# Nanobody variants against Pseudomonas glutaredoxin

Target, glutaredoxin from Pseudomonas: MKITLVKKVLADGQDCAKCKDVQRLLERGGHLQRIDRVMVADERNPASAGWMVAQHYGVDTAPFFVVRHDDGSEQVYTVFHEFLHQVLEAQ

Starting nanobody (both chains numbered sequentially, without an antibody scheme): QLQLVESGGGLVQAGGSLRLSCTASGSTDSEGWFRQGPGKEREFVAYIRVSDSYTYYADSVKGRFTISRDNAKNTLYLQMNSLKSEDTAVYYCAALRPGPQPEVVWGKGTRVTVSS

Computed backbone of the complex, before any changes:
Amino acid sequence: MKITLVKKVLADGQDCAKCKDVQRLLERGGHLQRIDRVMVADERNPASAGWMVAQHYGVDTAPFFVVRHDDGSEQVYTVFHEFLHQVLEAQ
Amino acid sequence: QLQLVESGGGLVQAGGSLRLSCTASGSTDSEGWFRQGPGKEREFVAYIRVSDSYTYYADSVKGRFTISRDNAKNTLYLQMNSLKSEDTAVYYCAALRPGPQPEVVWGKGTRVTVSS
Repeated sequence: MKITLVKKVLADGQDCAKCKDVQRLLERGGHLQRIDRVMVADERNPASAGWMVAQHYGVDTAPFFVVRHDDGSEQVYTVFHEFLHQVLEAQ
Repeated sequence: QLQLVESGGGLVQAGGSLRLSCTASGSTDSEGWFRQGPGKEREFVAYIRVSDSYTYYADSVKGRFTISRDNAKNTLYLQMNSLKSEDTAVYYCAALRPGPQPEVVWGKGTRVTVSS
């Protein structure tokens, strides 16, 4: 299983407020090491890799998680509590 | 590794048309066109999702540009009509590579100059 976190960086160079909150919750819960990759949708650079990933999955919010299983199936989580319960704590 | 090669750039009069091509050496999940004008940052132009052919356009090109694919040739196109001087830029092809982690691959670009 591979977990990608996609964050948004605002025009002022700061992570979006919800992205900061999710980062802090992952740190406090000891879950940061479960994240295999972090990608950025950067408002200063519309060609950022996170932007294409967001378009590919039809996601217009940040942060979100892409969970890829070994069988090639994938799920996208846009709600942190669902990701936490269904992916991180379900083990 | 996945490689993208753009072609079709050149000099064209305002009001004219030009078609760009981008050939991919392997499978892609999504593809797009981006451009960088003189003294400007790279900006989004058009996007296509390969699985269902969903398309999306920047407001500045809507109605004038059309993104499409030839799946048999693994080739992405950008048909550019009603060209304006502000469309002058280096145009880049980009693709989201299939795999265990998302990754975007870029072409080297093709130059389009719109003269008035």

Every structure and every verdict on binding here was computed, not measured.

## CDR2 and the middle of CDR3

R49S, in the binder's CDR2, gave a predicted loss against the starting design, which remained the reference (the best design so far). Binder Arg49 had hydrogen-bonded to the backbone of target Gln55 and His56, near the end of a helix, and rested against His56. With serine there, the nanobody could not be placed reliably. Serine was probably too short to reach that backbone.

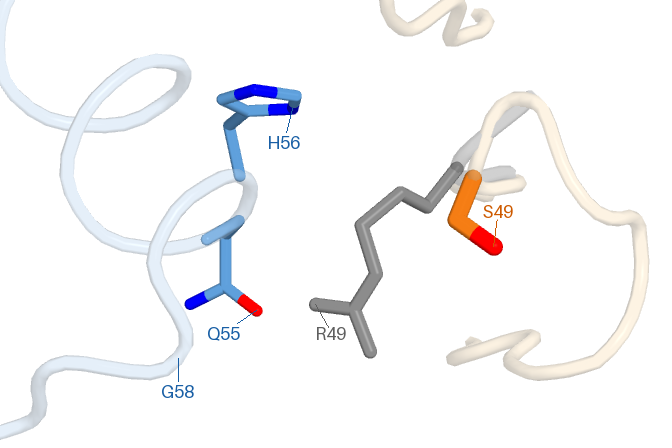
R49S laid onto the reference pose beside target Gln55, His56 and Gly58, with the old side chain gray, the new one orange and target residues blue. These views use one predicted model apiece and draw its polar contacts as dashes; the text goes by what most predictions agree on, which may be fewer bonds.

Q101L, in CDR3, outperformed the reference in silico and took its place. Binder Gln101 had lain against target Arg37, and leucine kept that contact while adding target Lys2. Binder Pro100 also met that lysine, and binder Phe44 reached target Pro46. Lysine and arginine carry their charges on long hydrocarbon stems, which may explain why a nonpolar side chain suited these strands.

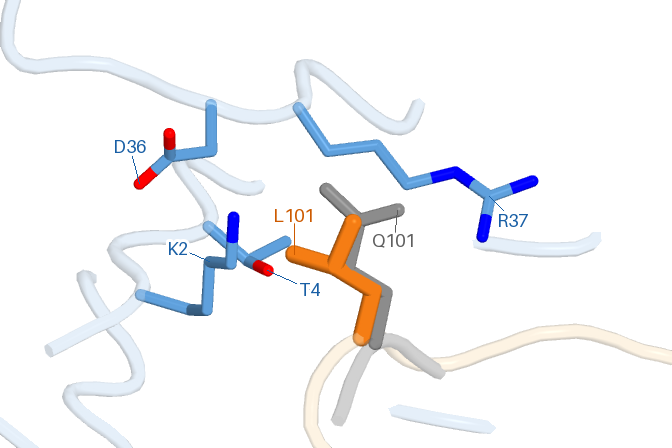
Q101L with target Lys2, Thr4, Asp36 and Arg37.

G99A, in the same loop, left the modelled interface about as good as before and was not kept. Binder residue 99 hydrogen-bonded to target Arg68 through its backbone, which alanine could do as well as glycine. Elsewhere, binder Leu101 picked up target Asp36, while binder Tyr47 let go of target Met52.

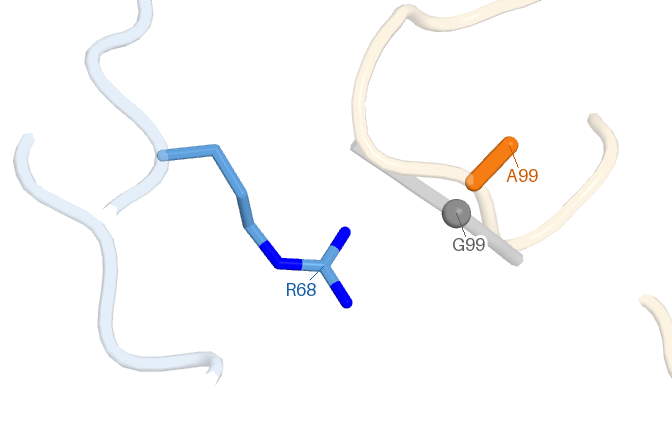
G99A beside target Arg68.

## Around the target helix

D29S+Y47R, in CDR1 and at the edge of CDR2, underperformed in silico and was dropped. Binder Ser29 only grazed target His56, where aspartate had made firm contact. Binder Tyr47 had covered target Trp51, Met52 and Gln55 and hydrogen-bonded to the His56 backbone, whereas arginine engaged only Gln55, through packing and a bond to its backbone. The bond from binder Arg49 to that same backbone disappeared. Losing an aromatic ring along the helix was a plausible cost, though neither swap was tested alone.

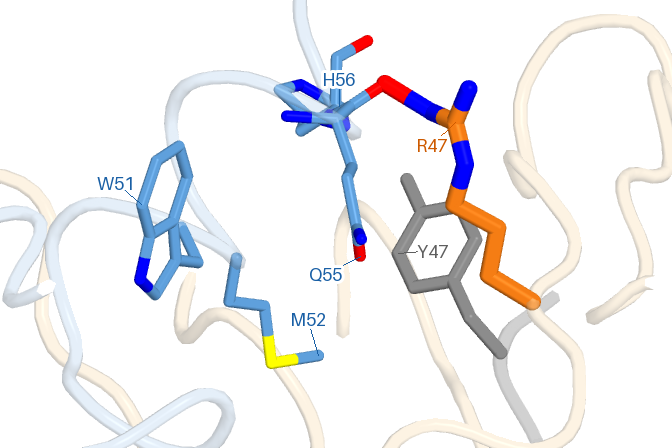
Y47R with target Trp51, Met52, Gln55 and His56.

With R49T+Y54N, both in CDR2, the modelled interface deteriorated, so the Q101L design stayed the reference. The mutant had no dependable binding geometry. Binder Tyr54 had only brushed target Gln55, making the removal of Arg49 and its hydrogen bonds the likelier cause, in line with R49S.

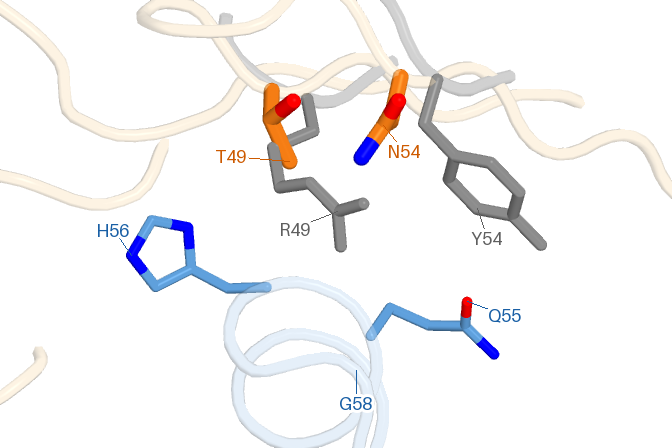
R49T+Y54N near target Gln55, His56 and Gly58.

P98T, in CDR3, produced a large predicted gain and joined Q101L in the reference. Binder Pro98 had no lasting contact with the target, but threonine settled against target His56. Binder Leu96 gained target Met52, and binder Leu101 gained target Asp36. In exchange, binder Asp29, Gly99 and Pro100 loosened from target His56, Arg68 and Lys2, respectively. Removing proline's backbone constraint may have let the loop fit the helix more closely.

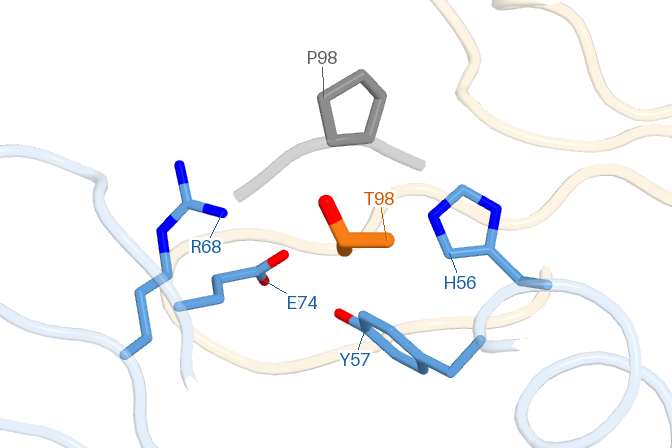
P98T among target His56, Tyr57, Arg68 and Glu74.

R49L+A94Y, in CDR2 and at the base of CDR3, was expected to hurt binding badly and was discarded. No trustworthy placement emerged. Leucine could not supply the side-chain hydrogen bonds of binder Arg49, and tyrosine may have been too bulky where binder Ala94 had just reached target Met52. The share of each swap in the loss was unresolved.

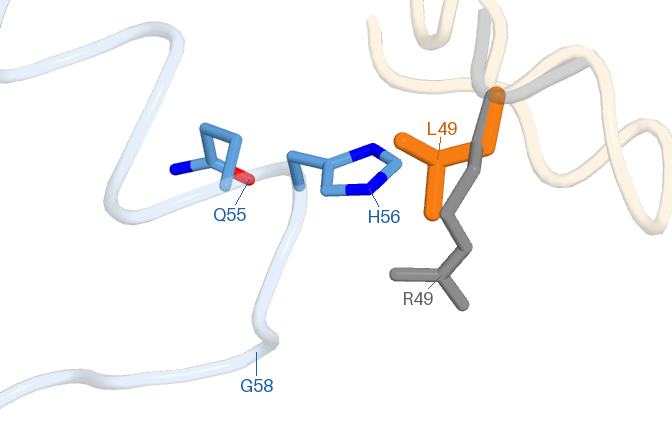
R49L laid onto the reference pose, with target Gln55, His56 and Gly58.

The CDR3 mutant L96V showed a predicted loss, and leucine stayed. Binder Leu96 had spanned target Met52, Val53 and His56. Valine retained Met52 and His56 but fell short of Val53, and binder Tyr47 also lost target Met52. Although binder Pro102 now touched target Val53, this largely nonpolar patch seemed to favor leucine's extra reach.

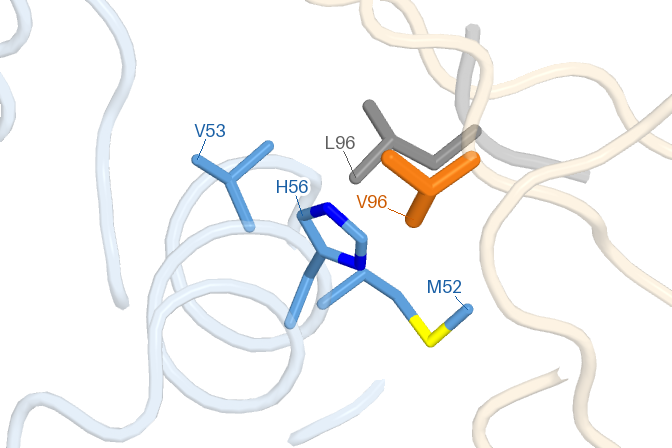
L96V against target Met52, Val53 and His56.

## The target strands and the interface rim

P100Q+P102E, both in CDR3, underperformed by a wide margin in silico and was not carried forward. The mutant's position on the target was uncertain. Binder Pro100 had been peripheral, whereas Pro102 had sat on target Thr4 and Met39 with its backbone hydrogen-bonded to target Arg37. A charged glutamate may have been costly to bury there, and removing both prolines may also have slackened the loop.

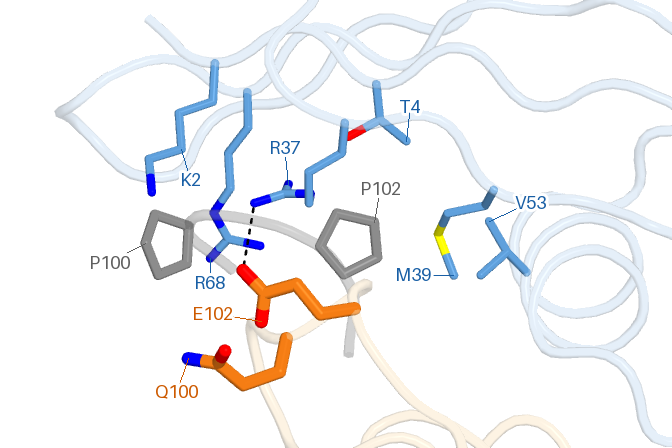
P100Q+P102E with target Lys2, Thr4, Arg37, Met39, Val53 and Arg68.

After D29N, in CDR1, the modelled interface deteriorated, and the reference was unchanged. Binder Asn29 pressed against target His56, which aspartate had only skimmed, and binder Gly99 regained its bond to target Arg68. However, binder Thr98 lost target His56 and binder Leu96 lost target Met52. Contacts that had arrived with P98T were thus undone, suggesting that CDR1 and CDR3 competed for the histidine.

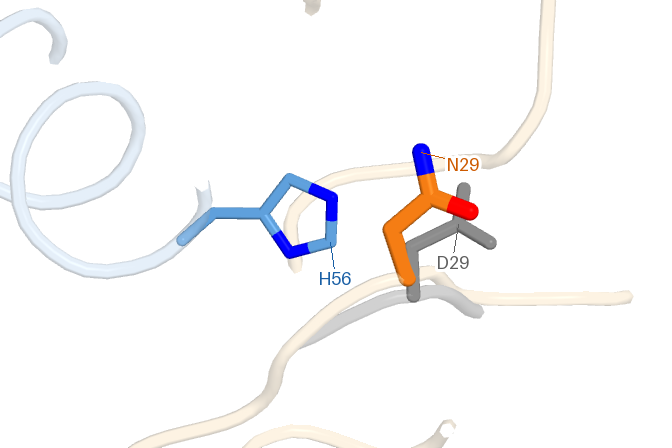
D29N beside target His56.

G32A+P102A, just after CDR1 and within CDR3, brought a predicted loss and was set aside. The new methyl group of binder Ala32 met target Met52, but binder Phe34 and Tyr47 lost that methionine, perhaps through crowding. Binder Ala102 preserved the backbone bond to target Arg37 and the contact with Met39 while giving up Thr4. Either swap could have been responsible.

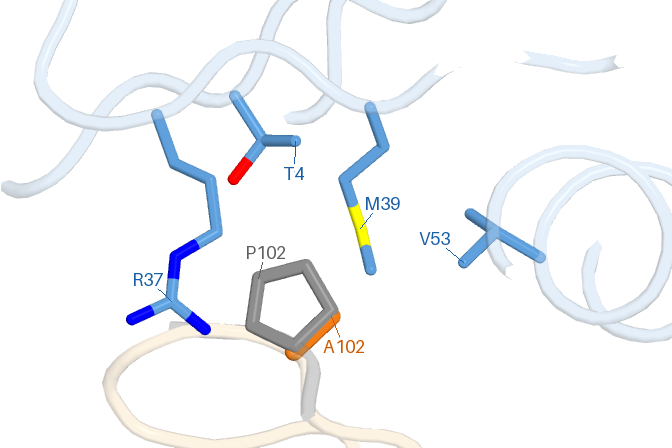
P102A with target Thr4, Arg37, Met39 and Val53.

Y56Q, on the flank of CDR2, was neutral in silico and was not adopted. Binder Tyr56 had no persistent target contact in the reference, and glutamine only brushed target Trp51 and Gln55. The ring apparently contributed little.

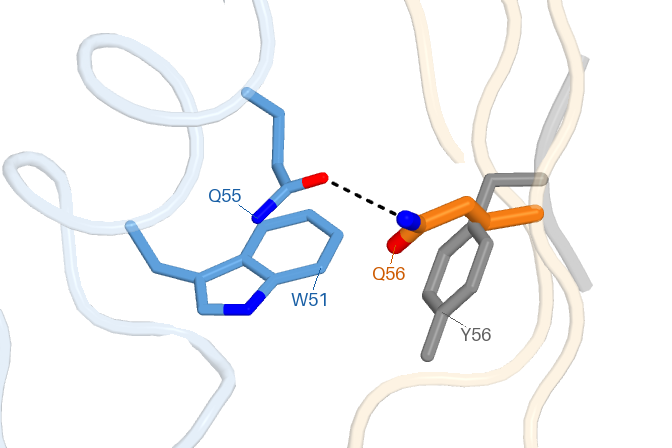
Y56Q near target Trp51 and Gln55.

E31D, in CDR1, made no appreciable predicted difference, so glutamate was retained. The swap shortened the binder side chain without altering its charge, and both versions lay at the fringe of target Met52. Binder Ser30 gained packing against target His56, while binder Tyr47 lost target Met52.

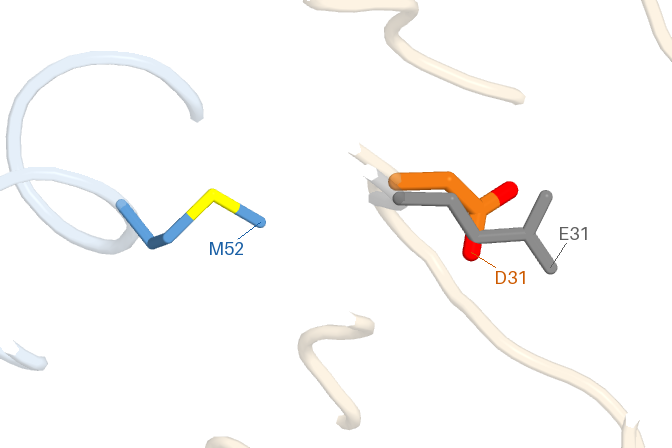
E31D near target Met52.

The mutant Y56E came out level with the reference in silico and was also left behind. Binder Glu56 made only glancing contact with target Gln55. Together with Y56Q, this suggested a rim position exposed enough to accept an aromatic, polar or acidic residue.

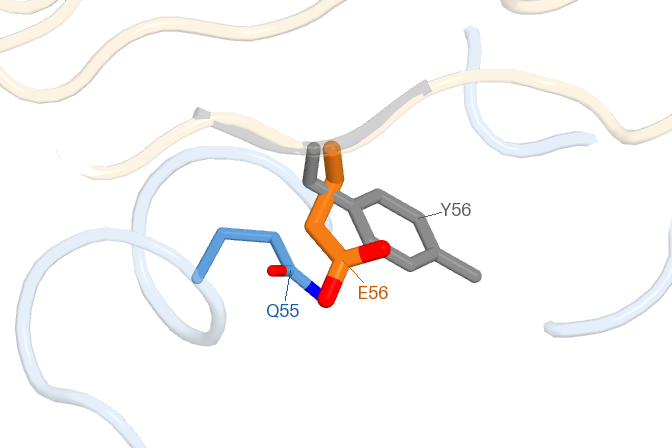
Y56E near target Gln55.

## Along CDR3

R97T, early in CDR3, caused a large predicted loss, and arginine stayed. Neither binder residue held a stable contact with the target, so direct contacts did not explain the result. The surroundings shifted as they had with D29N: binder Asp29 and Gly99 returned to target His56 and Arg68, while binder Leu96 and Thr98 lost target Met52 and His56, respectively. Arg97 may have supported the loop's shape from within the nanobody.

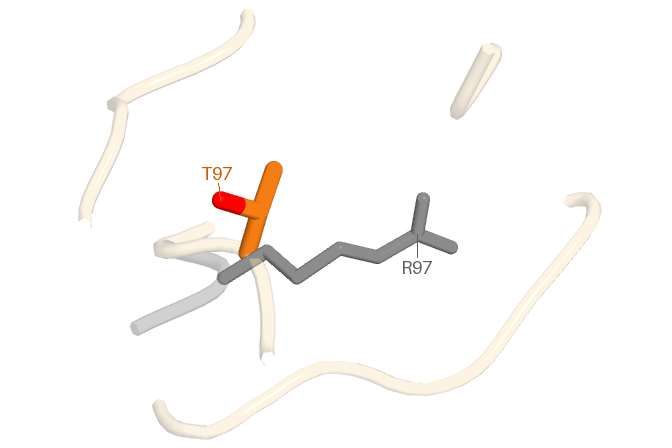
R97T, with no target residue close enough to be drawn.

With G99Y+V104L, both in CDR3, the modelled interface improved, and this mutant became the reference. Binder Gly99 had scarcely reached target Arg68, whereas tyrosine lay against it, as aromatic rings often do with arginine. Binder Leu104 touched target Ala49 and Met52 just as valine had, possibly filling that nonpolar space better. Binder Ser30 also gained packing against target His56. Neither swap was isolated, so the credit belonged to the pair.

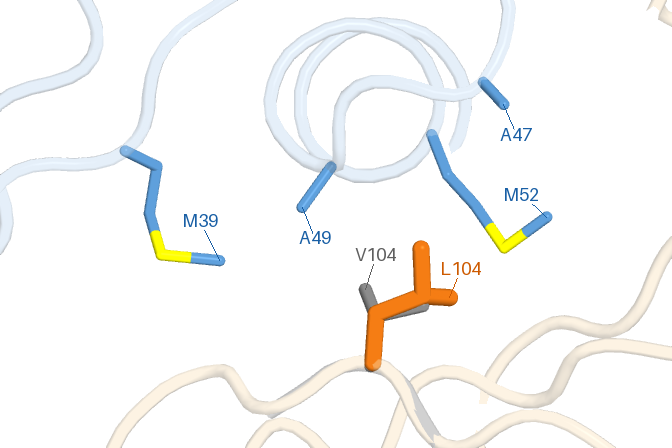
V104L with target Met39, Ala47, Ala49 and Met52.

P102L was expected to hurt binding severely and was rejected. Binder Leu102 kept proline's contacts with target Thr4 and Met39 and the backbone bond to Arg37, and it added target Val53 and Val66. These contacts did not account for the loss. Since every mutant lacking Pro102 fared worse, its ring may have held the loop in a favorable shape that extra hydrophobic surface could not replace.

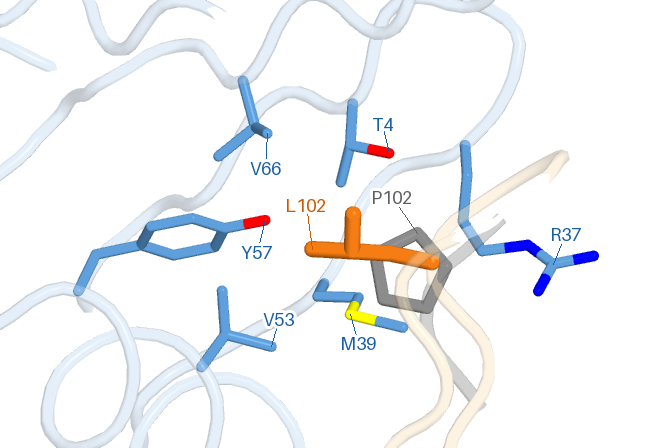
P102L among target Thr4, Arg37, Met39, Val53, Tyr57 and Val66.

T98Q underperformed heavily in silico, and threonine was kept. In this reference, binder Thr98 nestled against target His56 and Tyr57 and hydrogen-bonded to target Arg68. Glutamine kept the packing but bonded to target Tyr57 instead. The site seemed to prefer a compact polar side chain placed to meet Arg68, and the more flexible glutamine may also have cost more to hold still.

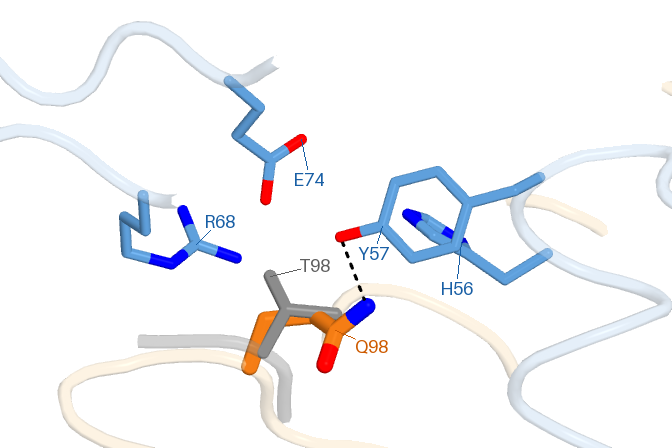
T98Q with target His56, Tyr57, Arg68 and Glu74.

## The whole interface

The best design of the series was P98T+G99Y+Q101L+V104L. It showed a large predicted gain over the start, and its interface was modelled with confidence.

Final nanobody: QLQLVESGGGLVQAGGSLRLSCTASGSTDSEGWFRQGPGKEREFVAYIRVSDSYTYYADSVKGRFTISRDNAKNTLYLQMNSLKSEDTAVYYCAALRTYPLPELVWGKGTRVTVSS

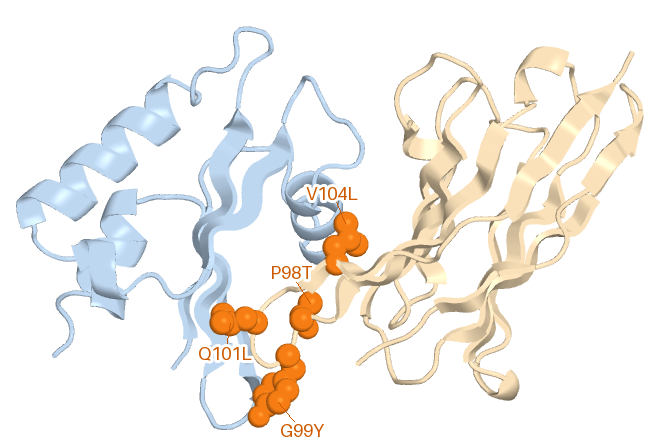
The final complex, with the target pale blue, the binder pale orange and the side chains that differ from the start as orange spheres.

The predictions favored a binder that surrounds the target helix at Met52 and His56. Near the helix end, they favored a long hydrogen-bond donor, binder Arg49, reaching the backbone of target Gln55 and His56. Binder Ser30 and Tyr47 added hydrogen bonds to His56, and the small, polar Thr98 linked that histidine to target Tyr57 and Arg68. The helix's nonpolar face suited hydrophobic side chains with enough reach, as in binder Leu96 and Leu104, while the framework residues Phe34, Arg42 and Trp106 covered nearby target Ala47.

On the target strands, the predictions preferred binder Leu101 against target Lys2 and Arg37, and a rigid binder Pro102 over target Thr4 and Met39. An aromatic binder Tyr99 beside target Arg68 was favored in combination with Leu104. Binder positions 31 and 56 tolerated the swaps tried.

The predictions argued against replacing binder Arg49 or Pro102, shortening Leu96, lengthening Thr98 to glutamine, or making swaps such as D29N and R97T that were accompanied by looser CDR3 contact with the helix. Added contacts did not guarantee a predicted gain, and a residue with no lasting target contact could still matter greatly.